# Nanobody variants against a Cytophagales nucleotidyl transferase domain protein

A phenylalanine projecting from a helix was the most distinctive residue of the site on the target, a polymerase nucleotidyl transferase domain-containing protein from Cytophagales. The binder was a 120-residue nanobody (VHH). Every structure and every verdict on binding came from computation, not measurement.

Target sequence: MDGKQIKELLKANKEHLFVTYPLASLALFGSYAEGTEIEDSDVDILVEFKQPVGFEFIDLSIELENLLQKPVDLVTRQAIKPKLMPYITRQLYYV

Starting nanobody: QVQLVESGGGLVQAGGSLRLSCAASGSGFSVLLMGWYRQAPGKQRELVAAIDDDGVIKYGDFVKGRFTISRGNAKNTVYLQMNSLSVEDTAVYYCAALVVDVPGDLSVYWGQGTQVTVSS

Predicted structure:
């Protein structure tokens, strides 16, 4: 499954994900967003939540891995160092 | 860095009981939630039980009152009492922890997994 297929699968499931989880945004970044992935690449996904989360973070991580059938690296916006933000922002694919 | 150490798995006859334990070790982190997930061959990983730092508990639907999660005296240890086990409970059981080291910086840690095998 390549980055284009991942983008389409995320778009097809957007309504379900945003109804089920308190998401403000969900974006693909990294190798799958740039088209530089290899077979064993993790899928990098940036999320923002409307409210603090606990159980929902783990549940979302597992649901995304099940949906994409690939390891998912789920990252909150706060986890990204400010220095890296310009590079990540250019490669974001918002769902 | 957080490390999760599981114990208590093994072989048990149907109708029997097992008690799993998991301890999170490390420094510089706050544990927001700990719990147990399981994965049988050819199946997706699924929630068994989890408890957050406020004491709110969540169980998977299949548990149906048979399992009880509890927290040790320190917040970084959880126990899973599993009663009335059946063959369908055979799986690798993973400890999971949701931690925060700075505000908004969430991380999920997983244990290595402990095998639970229920024989008829």
């Amino acid at each position: 499954m390549d980055g284009k297929q991942i983008k389409e699968l995320l778009k097809a499931n957007k309504e379900h994900l945003f109804v089920t989880y308190p998401l403000a945004s969900l974006a693909l970044f990294g190798s799958y967003a740039e088209g530089t992935e290899i077979e064993d690449s993790d899928v990098d996904i940036l999320v923002e939540f409307k409210q603090p989360v606990g159980f929902e973070f783990i549940d979302l991580s597992i649901e995304l891995e099940n949906l994409l059938q690939k390891p998912v690296d789920l990252v909150t916006r706060q986890a990204i160092k400010p220095k890296l933000m310009p590079y990540i922002t250019r490669q974001l694919y918002y769902v | 860095q957080v490390q999760l150490v599981e114990s208590g798995g093994g072989l048990v006859q149907a109708g029997g009981s097992l008690r799993l334990s998991c301890a999170a070790s490390g420094s510089g982190f706050s544990v927001l939630l700990m719990g147990w997930y399981r994965q049988a061959p050819g199946k997706q990983r699924e929630l068994v039980a989890a408890i957050d730092d406020d004491g709110v508990i969540k169980y998977g639907d299949f548990v149906k009152g048979r399992f009880t999660i509890s927290r040790g005296n320190a917040k970084n240890t959880v126990y899973l009492q599993m009663n009335s086990l059946s063959v369908e409970d055979t799986a690798v059981y993973y400890c999971a922890a949701l931690v925060v080291d700075v505000p908004g910086d969430l991380s999920v840690y997983w244990g290595q997994g402990t095998q639970v095998t229920v024989s008829s």

Numbering runs sequentially along each chain and follows no antibody scheme. The phenylalanine, target Phe55, lay in a hydrophobic patch with target Phe57, Ile58 and Ile62. All mutations were in the nanobody, and residues belong to it unless marked as the target's. Each variant was made from and compared with the parent, the best design up to that point.

1. Ala50Arg replaced a small CDR2 residue that rested against target Phe55. In this variant, predicted recognition of the target was poorer than in the parent. No reliable pose emerged, but a long, charged arginine probably fitted badly where a methyl group had met an aromatic ring.

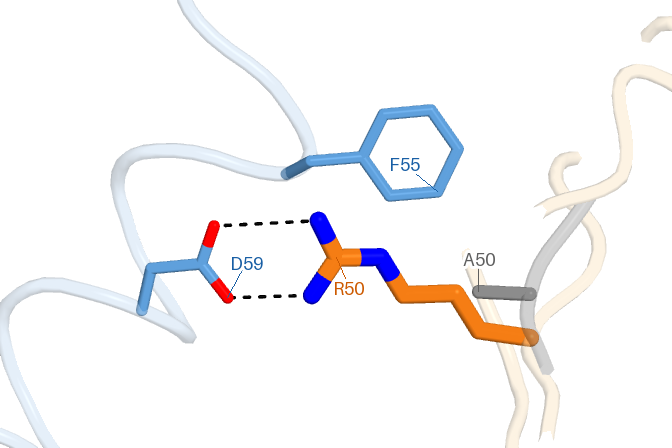
Ala50Arg near target Phe55 and Asp59, with the old side chain in gray, the new one in orange and target residues in blue. The close-ups each come from a single predicted structure, whose polar contacts are dashed; the text goes by what most predictions agree on, which may be fewer bonds.

2. Leu33Phe changed a CDR1 leucine that lay against target Phe55 and Ile58. Binding was expected to be weaker than the parent's. The complex could not be modelled with confidence, though the rigid ring may have been too bulky for this space.

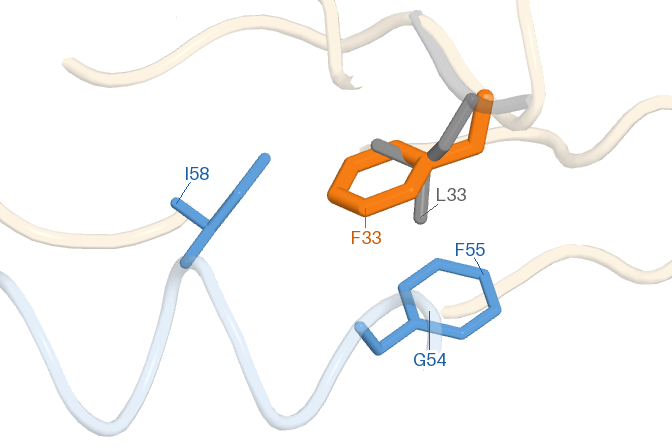
Leu33Phe laid onto the parent's pose, with target Gly54, Phe55 and Ile58.

3. Val56Ser and Leu106Glu altered a CDR2 valine that grazed target Phe55 and a CDR3 leucine that leaned on target Phe57. In terms of predicted binding, the pair was a step backward, and it gave no dependable pose. Both mutations put polar groups near aromatic rings, which may have cost hydrophobic contact, but neither could be blamed individually.

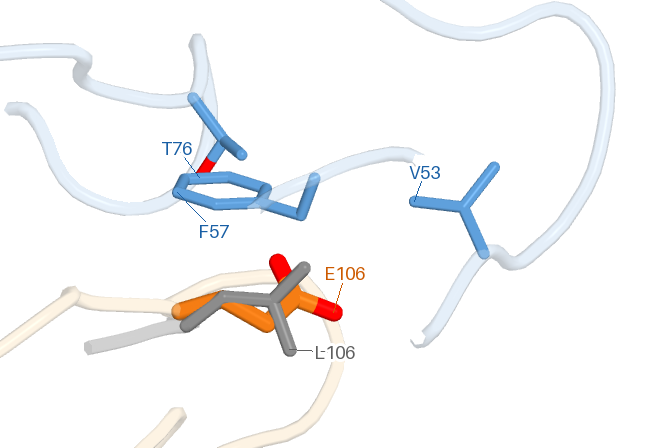
Leu106Glu with target Val53, Phe57 and Thr76.

4. Leu98Gly removed a CDR3 side chain that contacted target Gly54, Phe57 and Ile58. With this mutation, the nanobody was expected to bind less tightly. Its placement was uncertain, but glycine probably left a hollow over the hydrophobic patch and may also have loosened the loop.

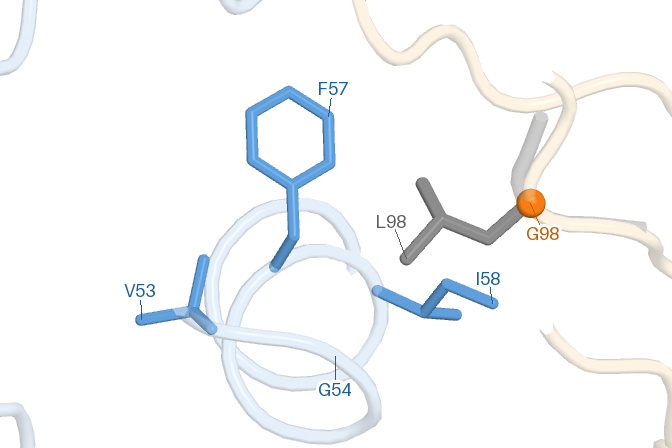
Leu98Gly laid onto the parent's pose, with target Val53, Gly54, Phe57 and Ile58.

5. Ala50Ile and Gly104Leu enlarged the alanine beside target Phe55 and a CDR3 glycine whose backbone hydrogen-bonded to target Thr76. Affinity was predicted to decrease, and no trustworthy pose was obtained. Crowding at position 50, a change in loop shape at position 104, or both could have been responsible.

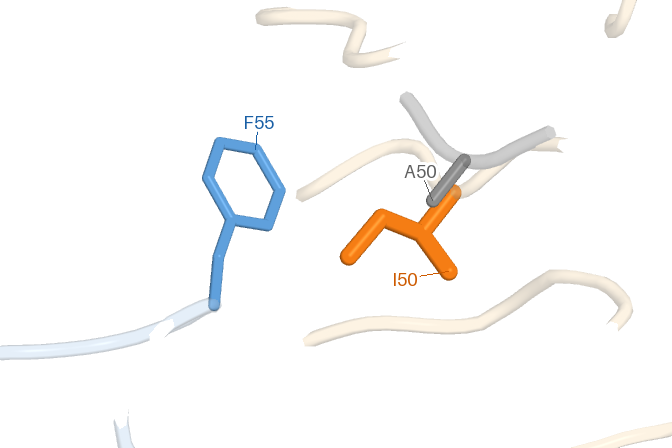
Ala50Ile with target Phe55.

6. Leu33Val shortened the CDR1 side chain that met target Phe55 and Ile58. Following this mutation, the target was predicted to be bound better, and the variant became the parent. Val33 kept both contacts and added target Gly54, while Val56 now settled against target Phe55. The compact valine probably let the surfaces sit closer, which also fitted the poorer result with phenylalanine.

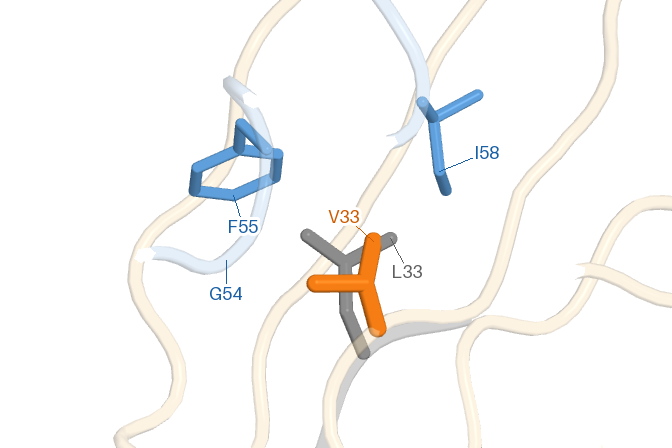
Leu33Val with target Gly54, Phe55 and Ile58.

7. Ile51Leu changed a CDR2 residue that only brushed target Phe55. Modelled recognition of the target was about equal to that of the parent, which was retained. Leucine made the same marginal contact, so moving the branch point apparently changed little that the target encountered.

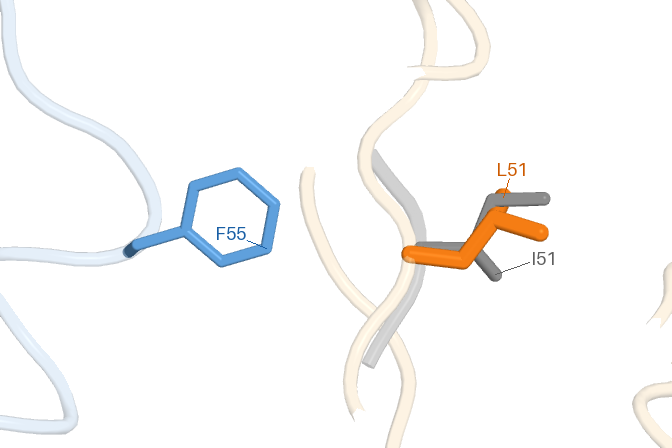
Ile51Leu with target Phe55.

8. Val56Met lengthened the CDR2 side chain that now rested on target Phe55. Binding was expected to be on par with the parent's, and the mutation was not kept. Methionine only skimmed the ring, suggesting that close packing from position 56 contributed little.

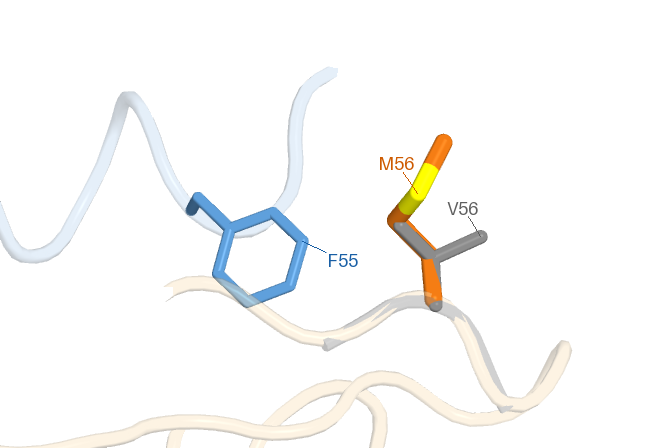
Val56Met with target Phe55.

9. Asp52Thr and Val56Ile changed two CDR2 residues that both contacted target Phe55. In terms of computed binding, the pair was neither a gain nor a loss, so the parent stood. Thr52 and Ile56 both stayed against the ring. This edge of the interface seemed to accept modest changes in shape, with no evident need for a charge at position 52.

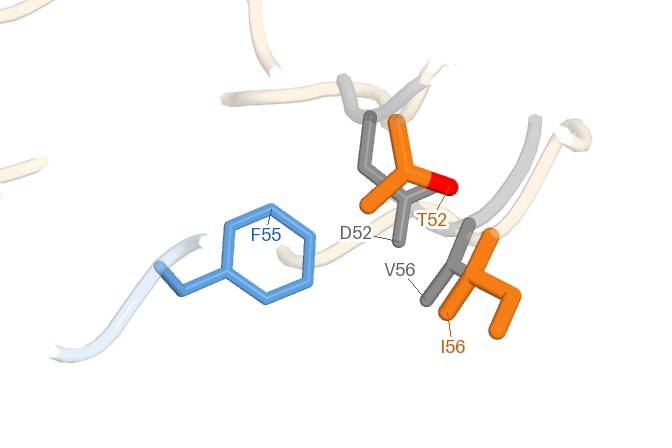
Asp52Thr and Val56Ile with target Phe55.

10. Gly104Leu, this time alone, replaced the glycine whose backbone bonded to target Thr76. The nanobody was expected to bind less tightly. The hydrogen bond disappeared, and Leu104 scarcely reached target Gln78. Leu106 also lost its contact with target Thr76, as did framework Trp110 with target Ile58. Glycine allows backbone angles that leucine disfavors, so the loop had probably changed shape and disturbed its neighbors.

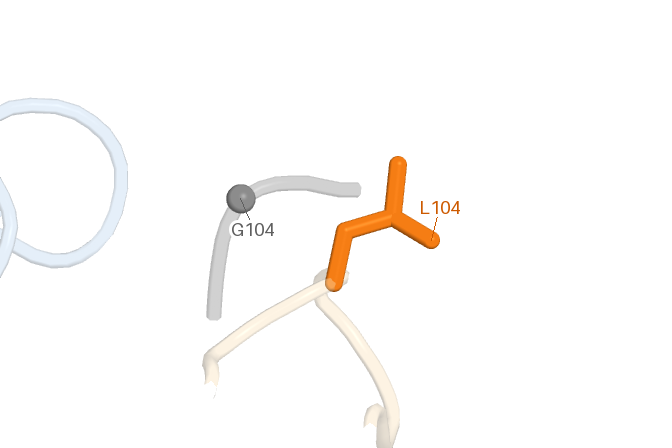
Gly104Leu with the parent laid onto the variant's pose and no target residue near enough to be drawn.

11. Lys58Gln and Leu106Glu were made together. Lys58 in CDR2 had lain against target Phe55 and formed a salt bridge with target Asp59, while Leu106 had contacted target Phe57 and Thr76. Affinity was predicted to stay about the same, and the parent was unchanged. Gln58 and Glu106 kept the aromatic contacts but lost the salt bridge and the contact with target Thr76, so neither interaction seemed essential. Glutamate at position 106 was therefore tolerable in this setting, whatever its part in variant 3.

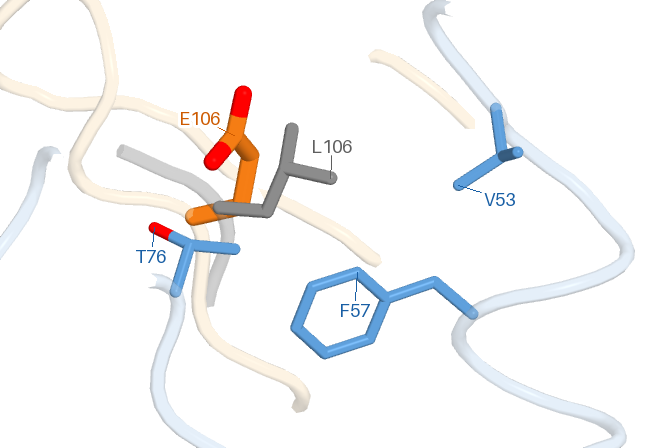
Leu106Glu with target Val53, Phe57 and Thr76.

12. Lys58Arg and Leu106Lys changed the same lysine, beside target Phe55 and Asp59, and the same leucine, beside target Phe57 and Thr76. The target was predicted to be bound about as well as by the parent, and neither mutation was kept. Arg58 preserved the packing and the salt bridge. Lys106 traded the leucine's contacts for a hydrogen bond to the backbone of target Val53, which may have offset their loss.

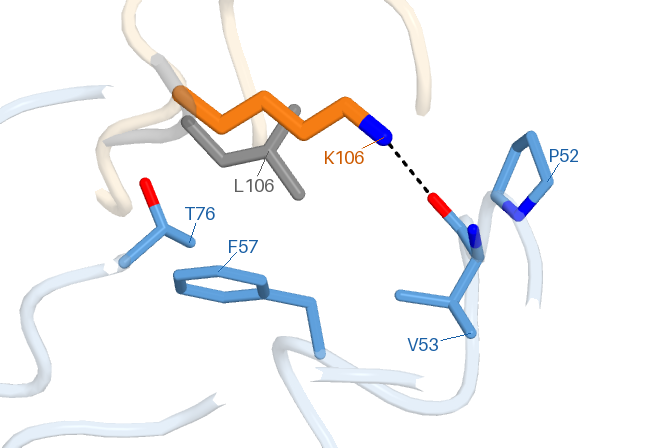
Leu106Lys with target Pro52, Val53, Phe57 and Thr76.

13. Val108His replaced a CDR3 valine seated on target Phe57 and Ile58. In this variant, predicted recognition was far poorer than in the parent. His108 touched target Phe57 and Ser61 but no longer target Ile58, and the hydrogen bond from Gly104 to target Thr76 was lost. The polar ring probably suited this hydrophobic spot badly and displaced the loop.

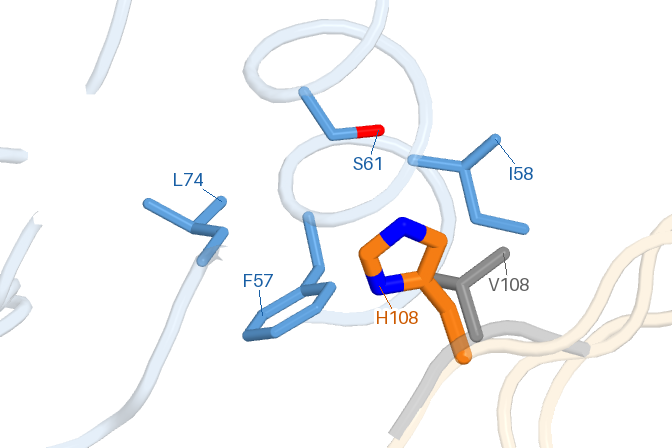
Val108His with target Phe57, Ile58, Ser61 and Leu74.

14. Val33Met changed the CDR1 valine that contacted target Gly54, Phe55 and Ile58. Binding was expected to be much weaker than the parent's, and the pose was unreliable. Methionine is hydrophobic too, so its length was the likely problem, in keeping with the preference for valine over leucine and phenylalanine.

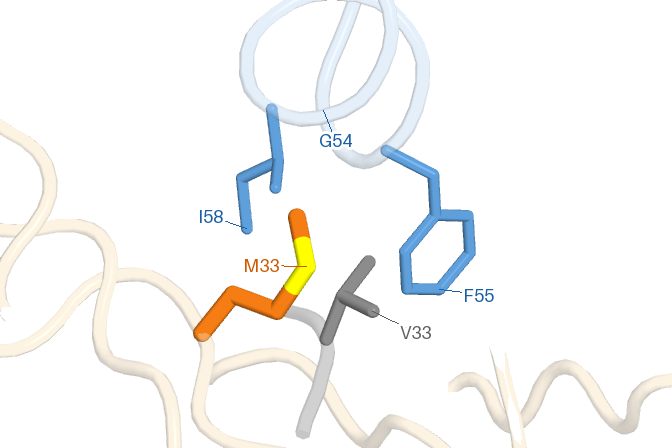
Val33Met with target Gly54, Phe55 and Ile58.

15. Lys58Arg, on its own, replaced the lysine that touched target Phe55 and paired with target Asp59. For predicted binding, it was neither a gain nor a loss, and lysine stayed. Arginine made the same contacts, so the two long, positive side chains appeared interchangeable. This also implied that Leu106Lys had been roughly neutral in variant 12.

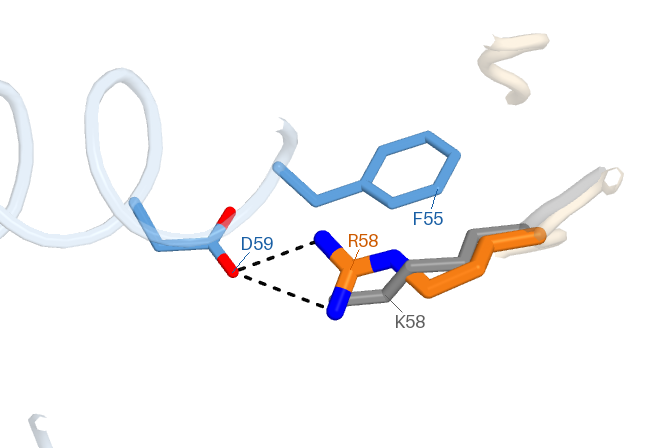
Lys58Arg with target Phe55 and Asp59.

16. Val108Leu extended the CDR3 side chain lying on target Phe57 and Ile58. With this mutation, the nanobody was expected to bind more tightly, and the variant became the parent, carrying Val33 as well. Leu108 touched the same residues, so no new partner explained the gain. Its extra carbon may have filled the space more fully without the polarity of histidine.

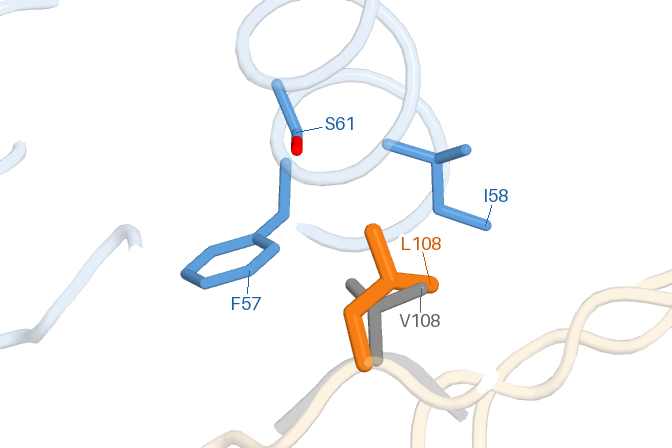
Val108Leu with target Phe57, Ile58 and Ser61.

17. Leu32Tyr and Ile51Leu altered a CDR1 leucine at the fringe of target Val53 and Gly54 and the isoleucine that brushed target Phe55. Affinity was predicted to decrease. Tyr32 rested on target Gly54, Leu51 remained marginal, and Leu106 lost contact with target Thr76. Because Ile51Leu alone had been neutral in an earlier parent, the bulky tyrosine was the likelier cause, perhaps by shifting CDR3.

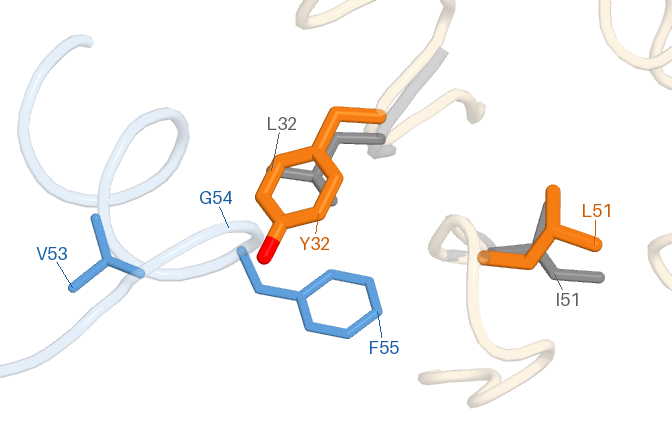
Leu32Tyr and Ile51Leu with target Val53, Gly54 and Phe55.

18. Val33Glu replaced the valine facing target Gly54, Phe55 and Ile58. Following this mutation, the target was predicted to be bound far worse than by the parent. No convincing pose was found. Glutamate is both longer than valine and charged, and burying it against a nonpolar surface was probably costly.

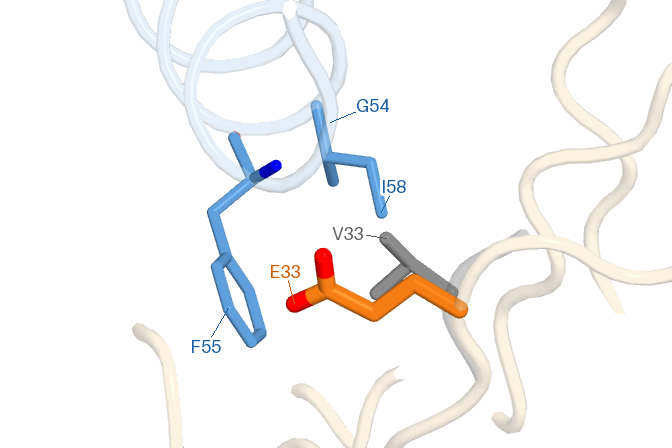
Val33Glu laid onto the parent's pose, with target Gly54, Phe55 and Ile58.

19. Ile51Leu and Asp105Ala changed the isoleucine at the margin of target Phe55 and a CDR3 aspartate that contacted target Ala79. In this variant, predicted recognition was improved over the parent, and both mutations were kept. Leu51 still only grazed the ring, whereas Ala105 lay against target Gln78 as well as target Ala79. A small, uncharged side chain may have approached that helix more easily. The earlier neutral result for Ile51Leu pointed the same way, but Asp105Ala was never tested alone.

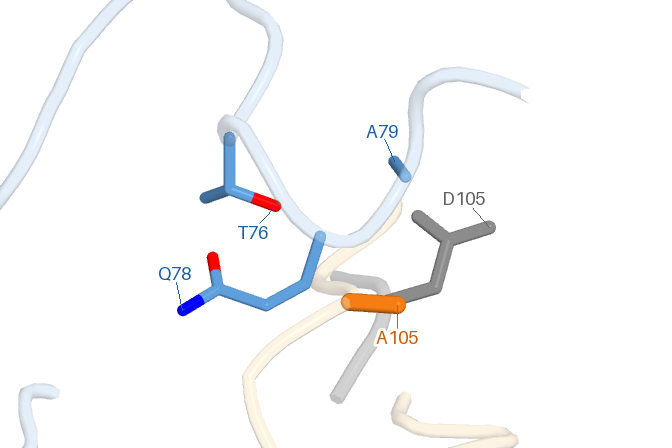
Asp105Ala with target Thr76, Gln78 and Ala79.

The best design overall was variant 19, which carried Leu33Val, Ile51Leu, Asp105Ala and Val108Leu. Its predicted binding was far better than that of the starting nanobody, and its interface was modelled with confidence.

Final nanobody: QVQLVESGGGLVQAGGSLRLSCAASGSGFSVLVMGWYRQAPGKQRELVAALDDDGVIKYGDFVKGRFTISRGNAKNTVYLQMNSLSVEDTAVYYCAALVVDVPGALSLYWGQGTQVTVSS

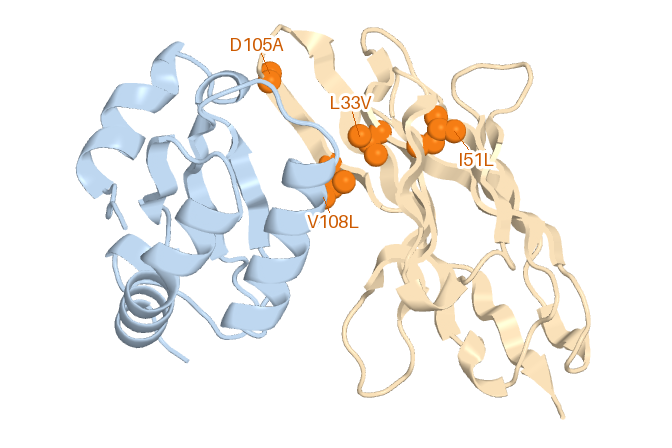
The whole final complex, with the target in pale blue, the nanobody in pale orange and the side chains that differ from the start as orange spheres.

The predictions favored covering target Gly54, Phe55, Phe57 and Ile58 with aliphatic side chains of well-matched size: a compact valine at position 33, leucines at 98 and 108, and a small alanine at 50. They also favored glycine at 104, whose backbone bonded to target Thr76, and probably alanine at 105, beside target Gln78 and Ala79. Framework Tyr37 and Trp110 covered target Ile58 and Ile62, and Gln44 hydrogen-bonded to target Asn66, although none of these three was varied.

Positions 51, 52, 56, 58 and 106 accepted substitutions in at least some combinations, and the salt bridge to target Asp59 appeared dispensable. The changes to avoid, by these predictions, were long, bulky or charged residues at 33, arginine at 50, loss of the side chain at 98, leucine at 104, histidine at 108 and probably tyrosine at 32.